# Side-chain changes in a minibinder against a cysteine hydrolase family protein

The target is a protein of the cysteine hydrolase family, and the binder is a helical miniprotein of 66 residues.

Target sequence: MPPTAALLVIDMQNTTVALAHRAAETVAAIAGLSERARAAGVPVVTVRQQDAGMVPGTEGWRVVPELAPREGEPVVDKTTPDSFLGTGLDETLRALGVSEVIVTGFATEVCVDTTARQALSRGYDLVVVADGHTTSVRTGAETDGLVPADHSIAHCNTVYRIMGWPGRRIRVRAAADVDFAAP

Starting binder sequence: NQEARAKKAYEIAKKVAKKAKEYYKKKGIKELTLKQAVKFAKKYLKENGFSGRTHYIVRYALKFLL

Structure prediction before any mutation:
Amino acid sequence: MPPTAALLVIDMQNTTVALAHRAAETVAAIAGLSERARAAGVPVVTVRQQDAGMVPGTEGWRVVPELAPREGEPVVDKTTPDSFLGTGLDETLRALGVSEVIVTGFATEVCVDTTARQALSRGYDLVVVADGHTTSVRTGAETDGLVPADHSIAHCNTVYRIMGWPGRRIRVRAAADVDFAAP
Amino acid sequence: NQEARAKKAYEIAKKVAKKAKEYYKKKGIKELTLKQAVKFAKKYLKENGFSGRTHYIVRYALKFLL
């Protein structure tokens, strides 16, 4: 029986995590969820950003050790906020029989949000892991229109709780409440 | 403490972004690309005695400041 869900771990790299608000808690939530997904036979897919700020092969580009992909797990490299655009992600998920994506990672309002909305548009159901994504620290939130990191996280979670999408199921869950019951 | 270090790096990135915008504005460029900002940041950080981990964190933080 093919799996119905896959866990996406988006852009949890040394550079992004070093800049992250609530980095330790977010990494721990994703790590615990990843181990539960693996134990249940749910694919864990690692997505890595590469660009001028995170060059492949550098220490800053590597996925944090706590979230390193396991042998045989899919790894997707991307150059935009959209994990699907110009990558093999959609093909990989379809080949695994996936119909629902569970999103975690960095950053809440950028790559996580872009990927989540693209998944919905491409026909996947969605679970947003409420404590499994975060964004950069920022000081003086008044600068350049940025809101406090906690507010950005809470706002994006609220949007997915209230969003109506005919033909899709959208759920927002704490990592501990994500259920991997047999398909 | 990781969050304290992240905030210090973010403050440095704010200074770098401001100076990069000023530098390129004098050259007639109103909106910086990430590549332009990173190019400026590499030179600025080296000239001001920063190296290693600070370099890549600050350069990445520029995405939130441009």

The site on the target combines a helical stretch from Thr15 to Leu19 with loops around Asp51, Phe106 and Val137. The binder meets it with its first and third helices. All structures and binding outcomes described here are computed by a predictive model rather than measured. Each step alters the working design, meaning the best design up to that point, and is judged against it.

## 1. E3S/A61W

Were the binder to take on E3S/A61W, the predicted result would be a large loss of binding. In the binder's first helix, Glu3 hydrogen-bonds to the target's His21 and Arg22 backbone and rests on Val137. In the third, Ala61 lies against the target's Leu19. The variant has no reliable bound structure, so any explanation is an inference: serine may be too short to reach those partners, and tryptophan may not fit where a methyl group sits. The starting design stays.

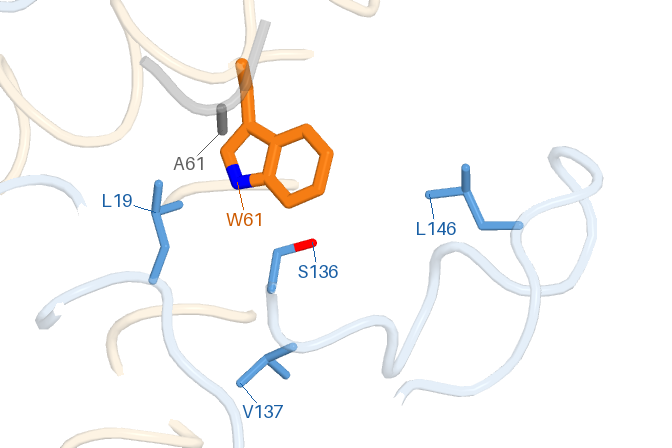
A61W near the target's Leu19, Ser136, Val137 and Leu146, with the old side chain gray, the new one orange and target residues blue. These views use one predicted model apiece and draw its polar contacts as dashes; a bond that most other predictions lack is treated as absent in the text.

## 2. Q2R/K63Q

On a quick reading, Q2R/K63Q seems to hurt predicted binding. The binder's Gln2 hydrogen-bonds to the backbone of target Val17, Ala18 and Ala20, whereas arginine only grazes Val17 and Ala23. Binder Lys63 forms a salt bridge with target Asp51, which the uncharged glutamine merely brushes. Either polar loss could explain the decline, and neither change is kept.

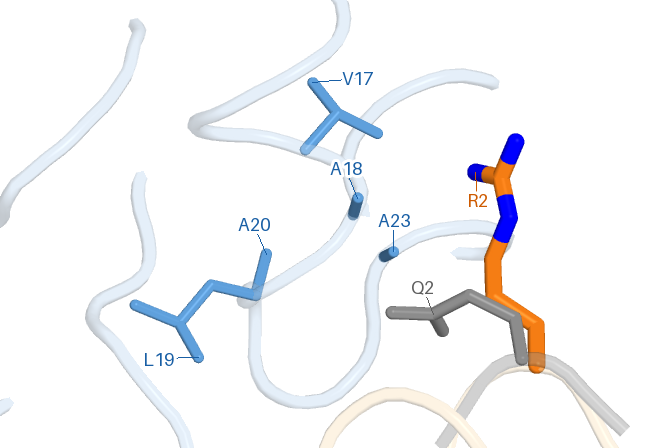
Q2R beside target residues Val17 to Ala20 and Ala23.

## 3. A6T/Y60W

Put simply, A6T/Y60W is expected to make the binder stick far less tightly. Binder Ala6 nestles against the target's Leu19 and Val137, while binder Tyr60 covers Thr15, Thr16, Leu19, Met54 and Phe106. Both replacements add bulk at positions already in contact, which may crowd the interface. The model cannot place the variant with confidence, and the pair is discarded.

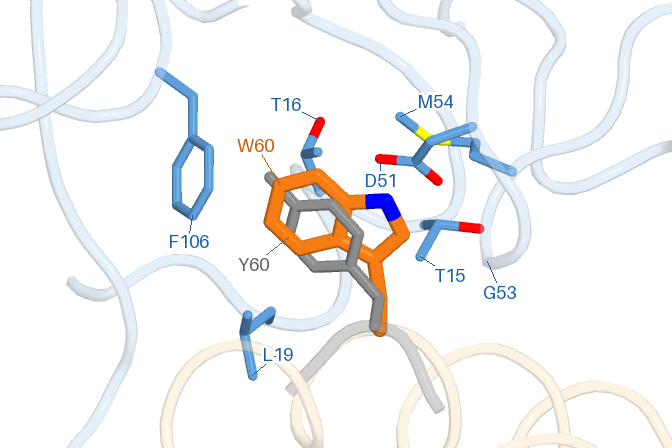
Y60W among the target's Thr15, Thr16, Leu19, Met54 and Phe106.

## 4. Y60K/F64T

Against the working design, Y60K/F64T is predicted to bind far worse. Binder Tyr60 and Phe64 lie one helical turn apart and both touch the target's Leu19 and Phe106, with Phe64 also reaching Ser136. A charged lysine and a small threonine probably cover this largely hydrophobic patch poorly. No dependable complex emerges, and both rings stay.

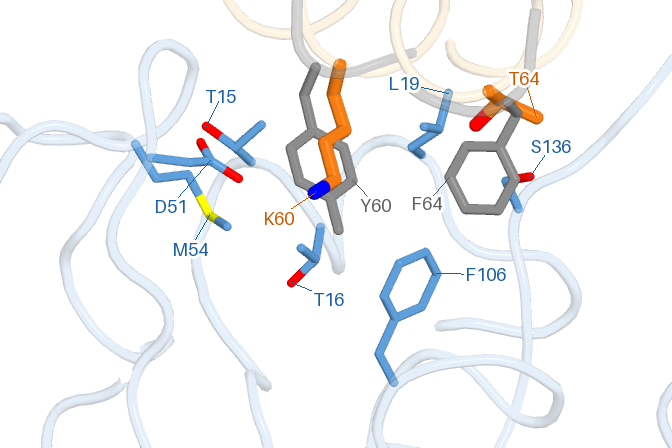
Y60K/F64T with the target's Thr15, Thr16, Leu19, Phe106 and Ser136.

## 5. A6I/R53V

With A6I/R53V, the binder would be expected to suffer a large loss of binding, and its placement becomes uncertain. Binder Arg53 only skims the target's Ala18, so it has little direct contact to lose. Isoleucine in Ala6's place against target Leu19 and Val137 is the likelier problem, although valine could also weaken the third helix. The working design is unchanged.

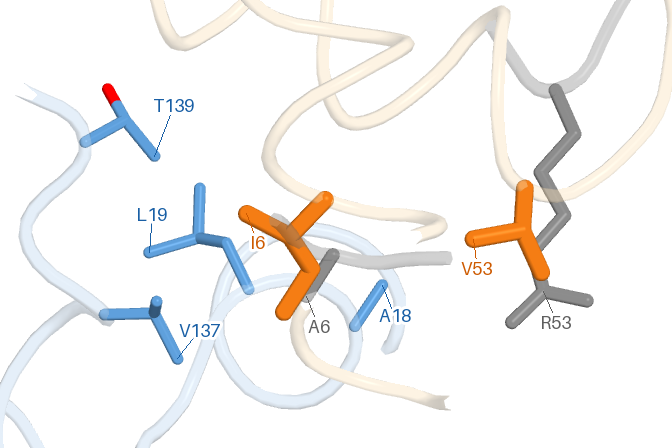
A6I/R53V near the target's Ala18, Leu19, Val137 and Thr139.

## 6. Y56S/L65H

At first pass, Y56S/L65H seems neutral for predicted binding. Binder position 56 lightly touches target Thr15 and Gly53 as either tyrosine or serine, and position 65 makes no lasting contact as leucine or histidine. Elsewhere, binder Leu34 gains contact with target Asp51, while binder Lys14 loses its hydrogen bond to the target's Thr139 backbone. Both altered positions appear peripheral in this design, and the pair is not adopted.

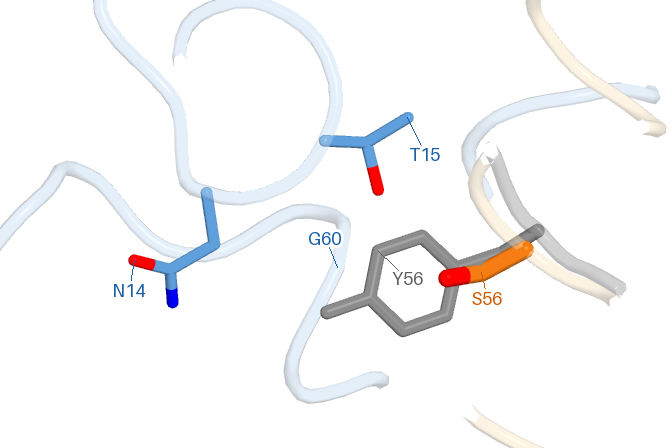
Y56S with the target's Asn14, Thr15 and Gly60.

## 7. Y60D/A61V

In plain terms, Y60D/A61V is predicted to loosen the binder's hold greatly. Aspartate replaces binder Tyr60's ring with a short, charged group where the target presents Leu19 and Phe106, which is probably costly. Valine adds a branched side chain where binder Ala61 already meets Leu19. With no trustworthy bound structure, the two effects cannot be separated, and both changes are dropped.

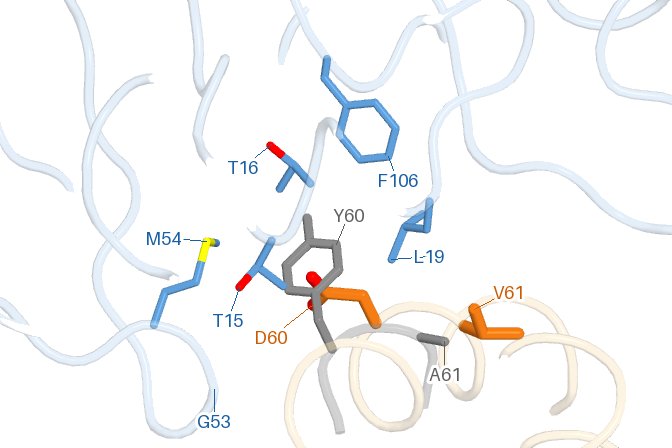
Y60D/A61V beside the target's Thr15, Thr16, Leu19, Met54 and Phe106.

## 8. A6I/F64T

Compared with the working design, A6I/F64T gives far worse predicted binding. Isoleucine may again crowd the space by target Leu19 and Val137, while threonine removes the binder ring that lies on Leu19, Phe106 and Ser136. The model finds no convincing placement. Each change has now appeared in two unfavorable pairs, which casts suspicion on both without isolating either, and neither is kept.

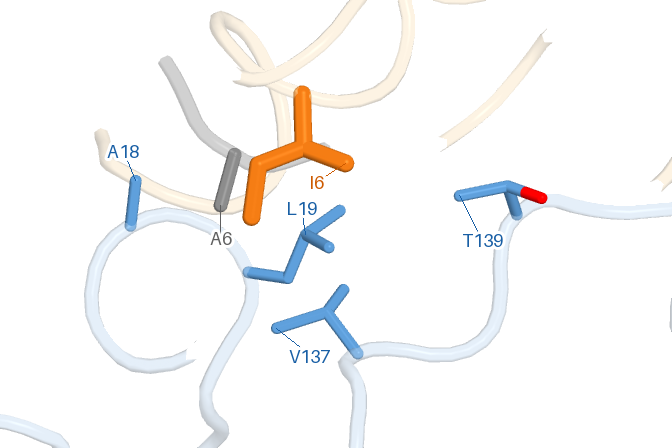
A6I next to the target's Ala18, Leu19, Val137 and Thr139.

## 9. Y60F/A61M

If the binder took on Y60F/A61M, the modelled result would be a loss of binding. Binder Phe60 keeps the target's Leu19 and Phe106 and gains Ser136, but leaves Thr15, Thr16 and Met54. Met61 only grazes Leu19, Ser136 and Val137, where alanine sat firmly on Leu19.

The rest of the interface shifts too. Binder Glu3 loses its contacts, binder Tyr10 gains a hydrogen bond to target Asp144 and contact with Leu146, and binder Tyr56 settles on target Gly53. The longer methionine may displace the third helix, though the lost hydroxyl at position 60 could also matter. The pair is set aside.

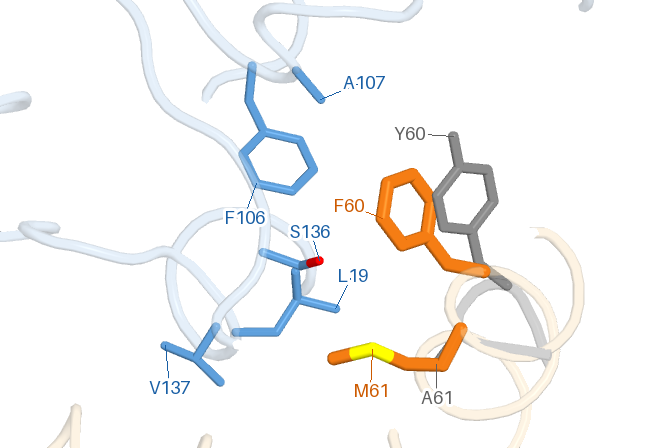
Y60F/A61M with the target's Leu19, Phe106, Ala107, Ser136 and Val137, the old binder laid onto the new pose.

## 10. Q2T/K63A

A brief look at Q2T/K63A suggests that it hurts predicted binding. Neither shortened side chain keeps steady contact with the target, so the binder loses Gln2's backbone hydrogen bonds and Lys63's salt bridge to target Asp51. Binder Tyr60 also slips off target Leu19. As in step 2, these polar anchors appear useful, though their separate contributions are unknown. Both stay in place.

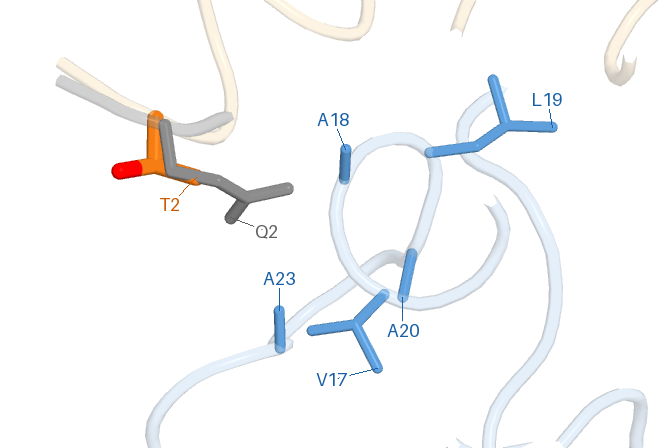
Q2T alongside target residues Val17 to Ala20 and Ala23.

## 11. Y10W/I12L

Simply stated, Y10W/I12L is expected to make the binder stick more tightly. In the first helix, Tyr10 rests on the target's Val137 and Arg138, and the broader tryptophan extends this to Ser136, Thr139 and Leu146. Position 12 has no steady contact before or after, so wider coverage by the indole ring is the likelier source of the gain.

Binder Arg59 also gains a hydrogen bond to the target's Ala52 backbone. The improvement comes even though binder Glu3 loses its hydrogen bonds and binder Glu11 no longer packs against target Thr139. Both changes enter the working design.

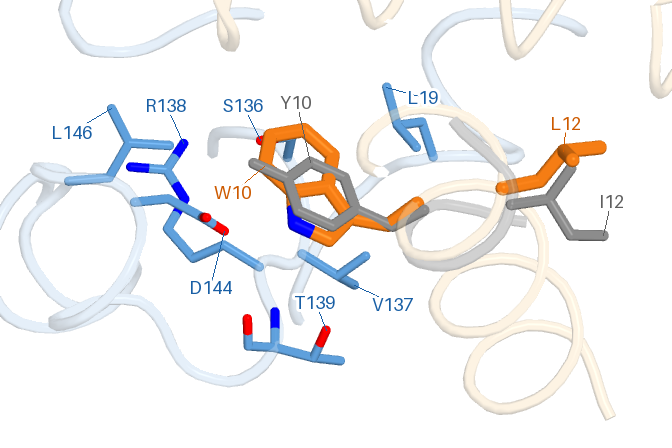
Y10W/I12L, shown with target residues Ser136 to Thr139, Asp144 and Leu146.

## 12. Q2E/A61L

Set against the new working design, Q2E/A61L is computed to bind far worse, with no reliable bound structure. Glutamate resembles binder Gln2 in shape but lacks the amide that can donate hydrogen bonds to the target's backbone carbonyls. Leucine, like the earlier replacements of binder Ala61, may be too large beside target Leu19. The working design keeps both residues.

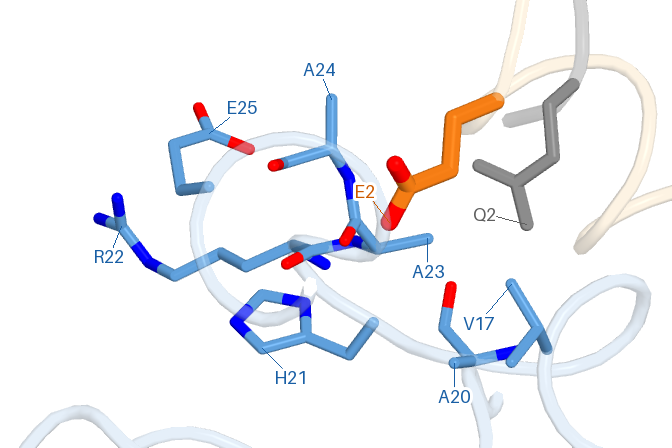
Q2E near the target's Val17 and Ala20 to Glu25, with the variant laid onto the earlier design's pose.

## 13. A6M/Y56S

Were A6M/Y56S introduced, a large loss of binding would be predicted, and the model gives no confident arrangement of the complex. Binder Tyr56 now lies on the target's Gly53, so serine may cost more than it did in step 6. Its earlier tolerance nevertheless points toward position 6, where even a flexible methionine may not fit against target Leu19 and Val137. Neither change is carried forward.

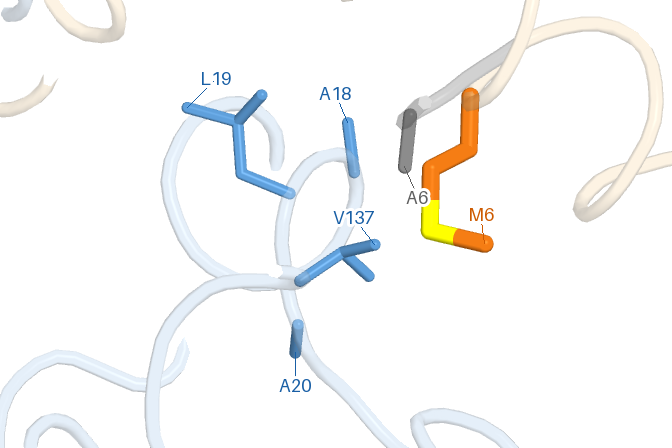
A6M beside the target's Ala18, Leu19, Ala20 and Val137.

## 14. Y56M/Y60L

On first inspection, Y56M/Y60L seems to help predicted binding. Binder Met56 preserves the contact with target Gly53. Binder Leu60 keeps Thr15, Thr16, Leu19 and Phe106, giving up only Met54, so this patch does not appear to require an aromatic ring.

Elsewhere, binder Gln2 gains contact with target Ala23, while target Ala52 loses its contact with binder Val38 and its hydrogen bond from binder Arg59. The contacts alone do not explain the gain, though slimmer hydrophobic side chains may seat the third helix better. Both changes join the working design.

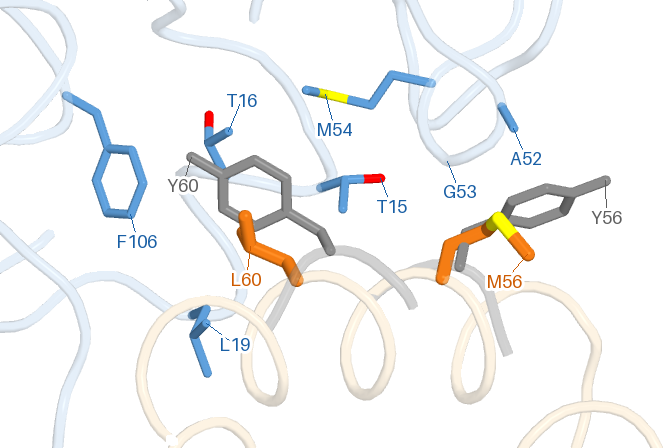
Y56M/Y60L with the target's Thr15, Thr16, Leu19, Gly53, Met54 and Phe106.

## 15. L60T/K63R

In short, L60T/K63R is predicted to make the binder hold less tightly. Binder Thr60 still touches target Thr15, Thr16 and Leu19 and adds a hydrogen bond to Thr15, but no longer reaches Phe106. Binder Arg63 preserves the salt bridge to target Asp51, which suggests that the lost hydrophobic reach matters more.

The binder's Gln2, Met56 and Arg59 also lose their packing against the target's Ala23, Gly53 and Ala52, respectively. Renewed contacts from binder Glu3 and Val38 do not compensate, and the pair is discarded.

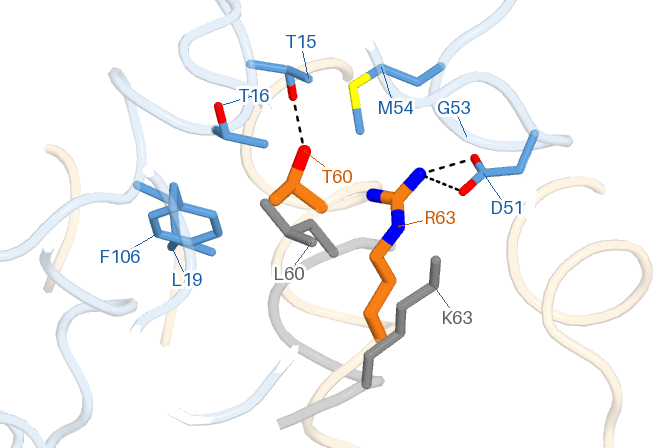
L60T/K63R among the target's Thr15, Thr16, Leu19, Asp51 and Phe106.

## 16. Q2E/W10Y

Relative to the working design, Q2E/W10Y gives worse predicted binding. Binder Glu2 loses glutamine's backbone hydrogen bonds and only brushes the target's Ala23 and Ala24. Binder Tyr10 keeps target Val137, Arg138 and Thr139 but falls short of Leu146. Binder Glu3 regains its hydrogen bonds to target His21 and Arg22 without rescuing the variant. The result agrees with earlier steps at both positions, and neither change is kept.

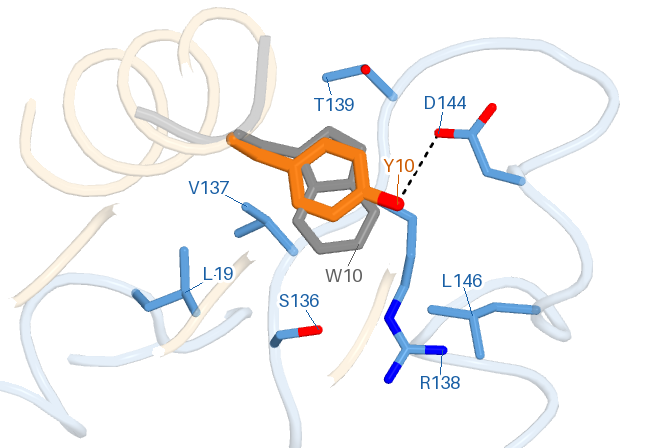
W10Y with target residues Ser136 to Thr139, Asp144 and Leu146.

## The best design and what the target favors

The best design comes from step 14 and carries Y10W/I12L/Y56M/Y60L. It is predicted to bind far better than the starting design, with a confidently modelled interface.

Final binder sequence: NQEARAKKAWELAKKVAKKAKEYYKKKGIKELTLKQAVKFAKKYLKENGFSGRTHMIVRLALKFLL

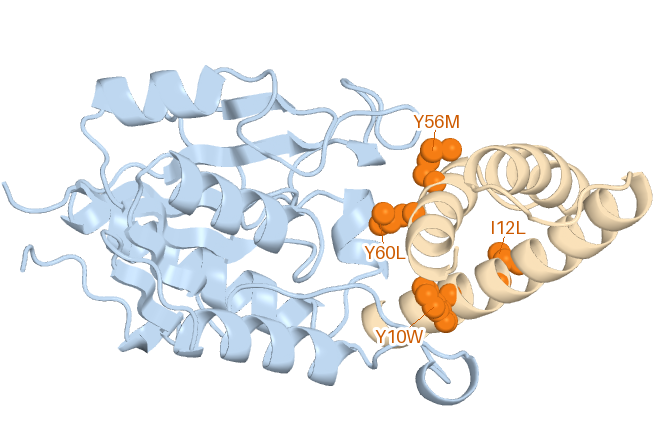
The whole final complex, with the target pale blue, the binder pale orange and the side chains that differ from the start as orange spheres.

Because every change comes paired with another, preferences at single positions remain inferences. The predictions favor a hydrophobic center built around the target's Leu19 and Phe106. Leucine at binder position 60 covers both, supported by Phe64 on Phe106 and Ile57 on Ala18 and Leu19, with Met56 on Gly53 at the edge. Alanine suits binder positions 6 and 61, where every variant with a larger residue fares worse. Binder position 10 appears to reward bulk, with tryptophan spanning the target's Val137 to Thr139 and Leu146.

Around this center, the predictions favor glutamine at binder position 2, bonded to the target backbone, and lysine at 63, paired with Asp51. Binder Glu11 and Lys14 add polar links to target Thr139 and Asp144, though neither is varied here, while binder Glu3's hydrogen bonds appear dispensable. The changes to avoid are added bulk at 6 or 61, charged, small polar or oversized side chains at 60, removal of the ring at 64, and loss of the polar anchors at 2 and 63.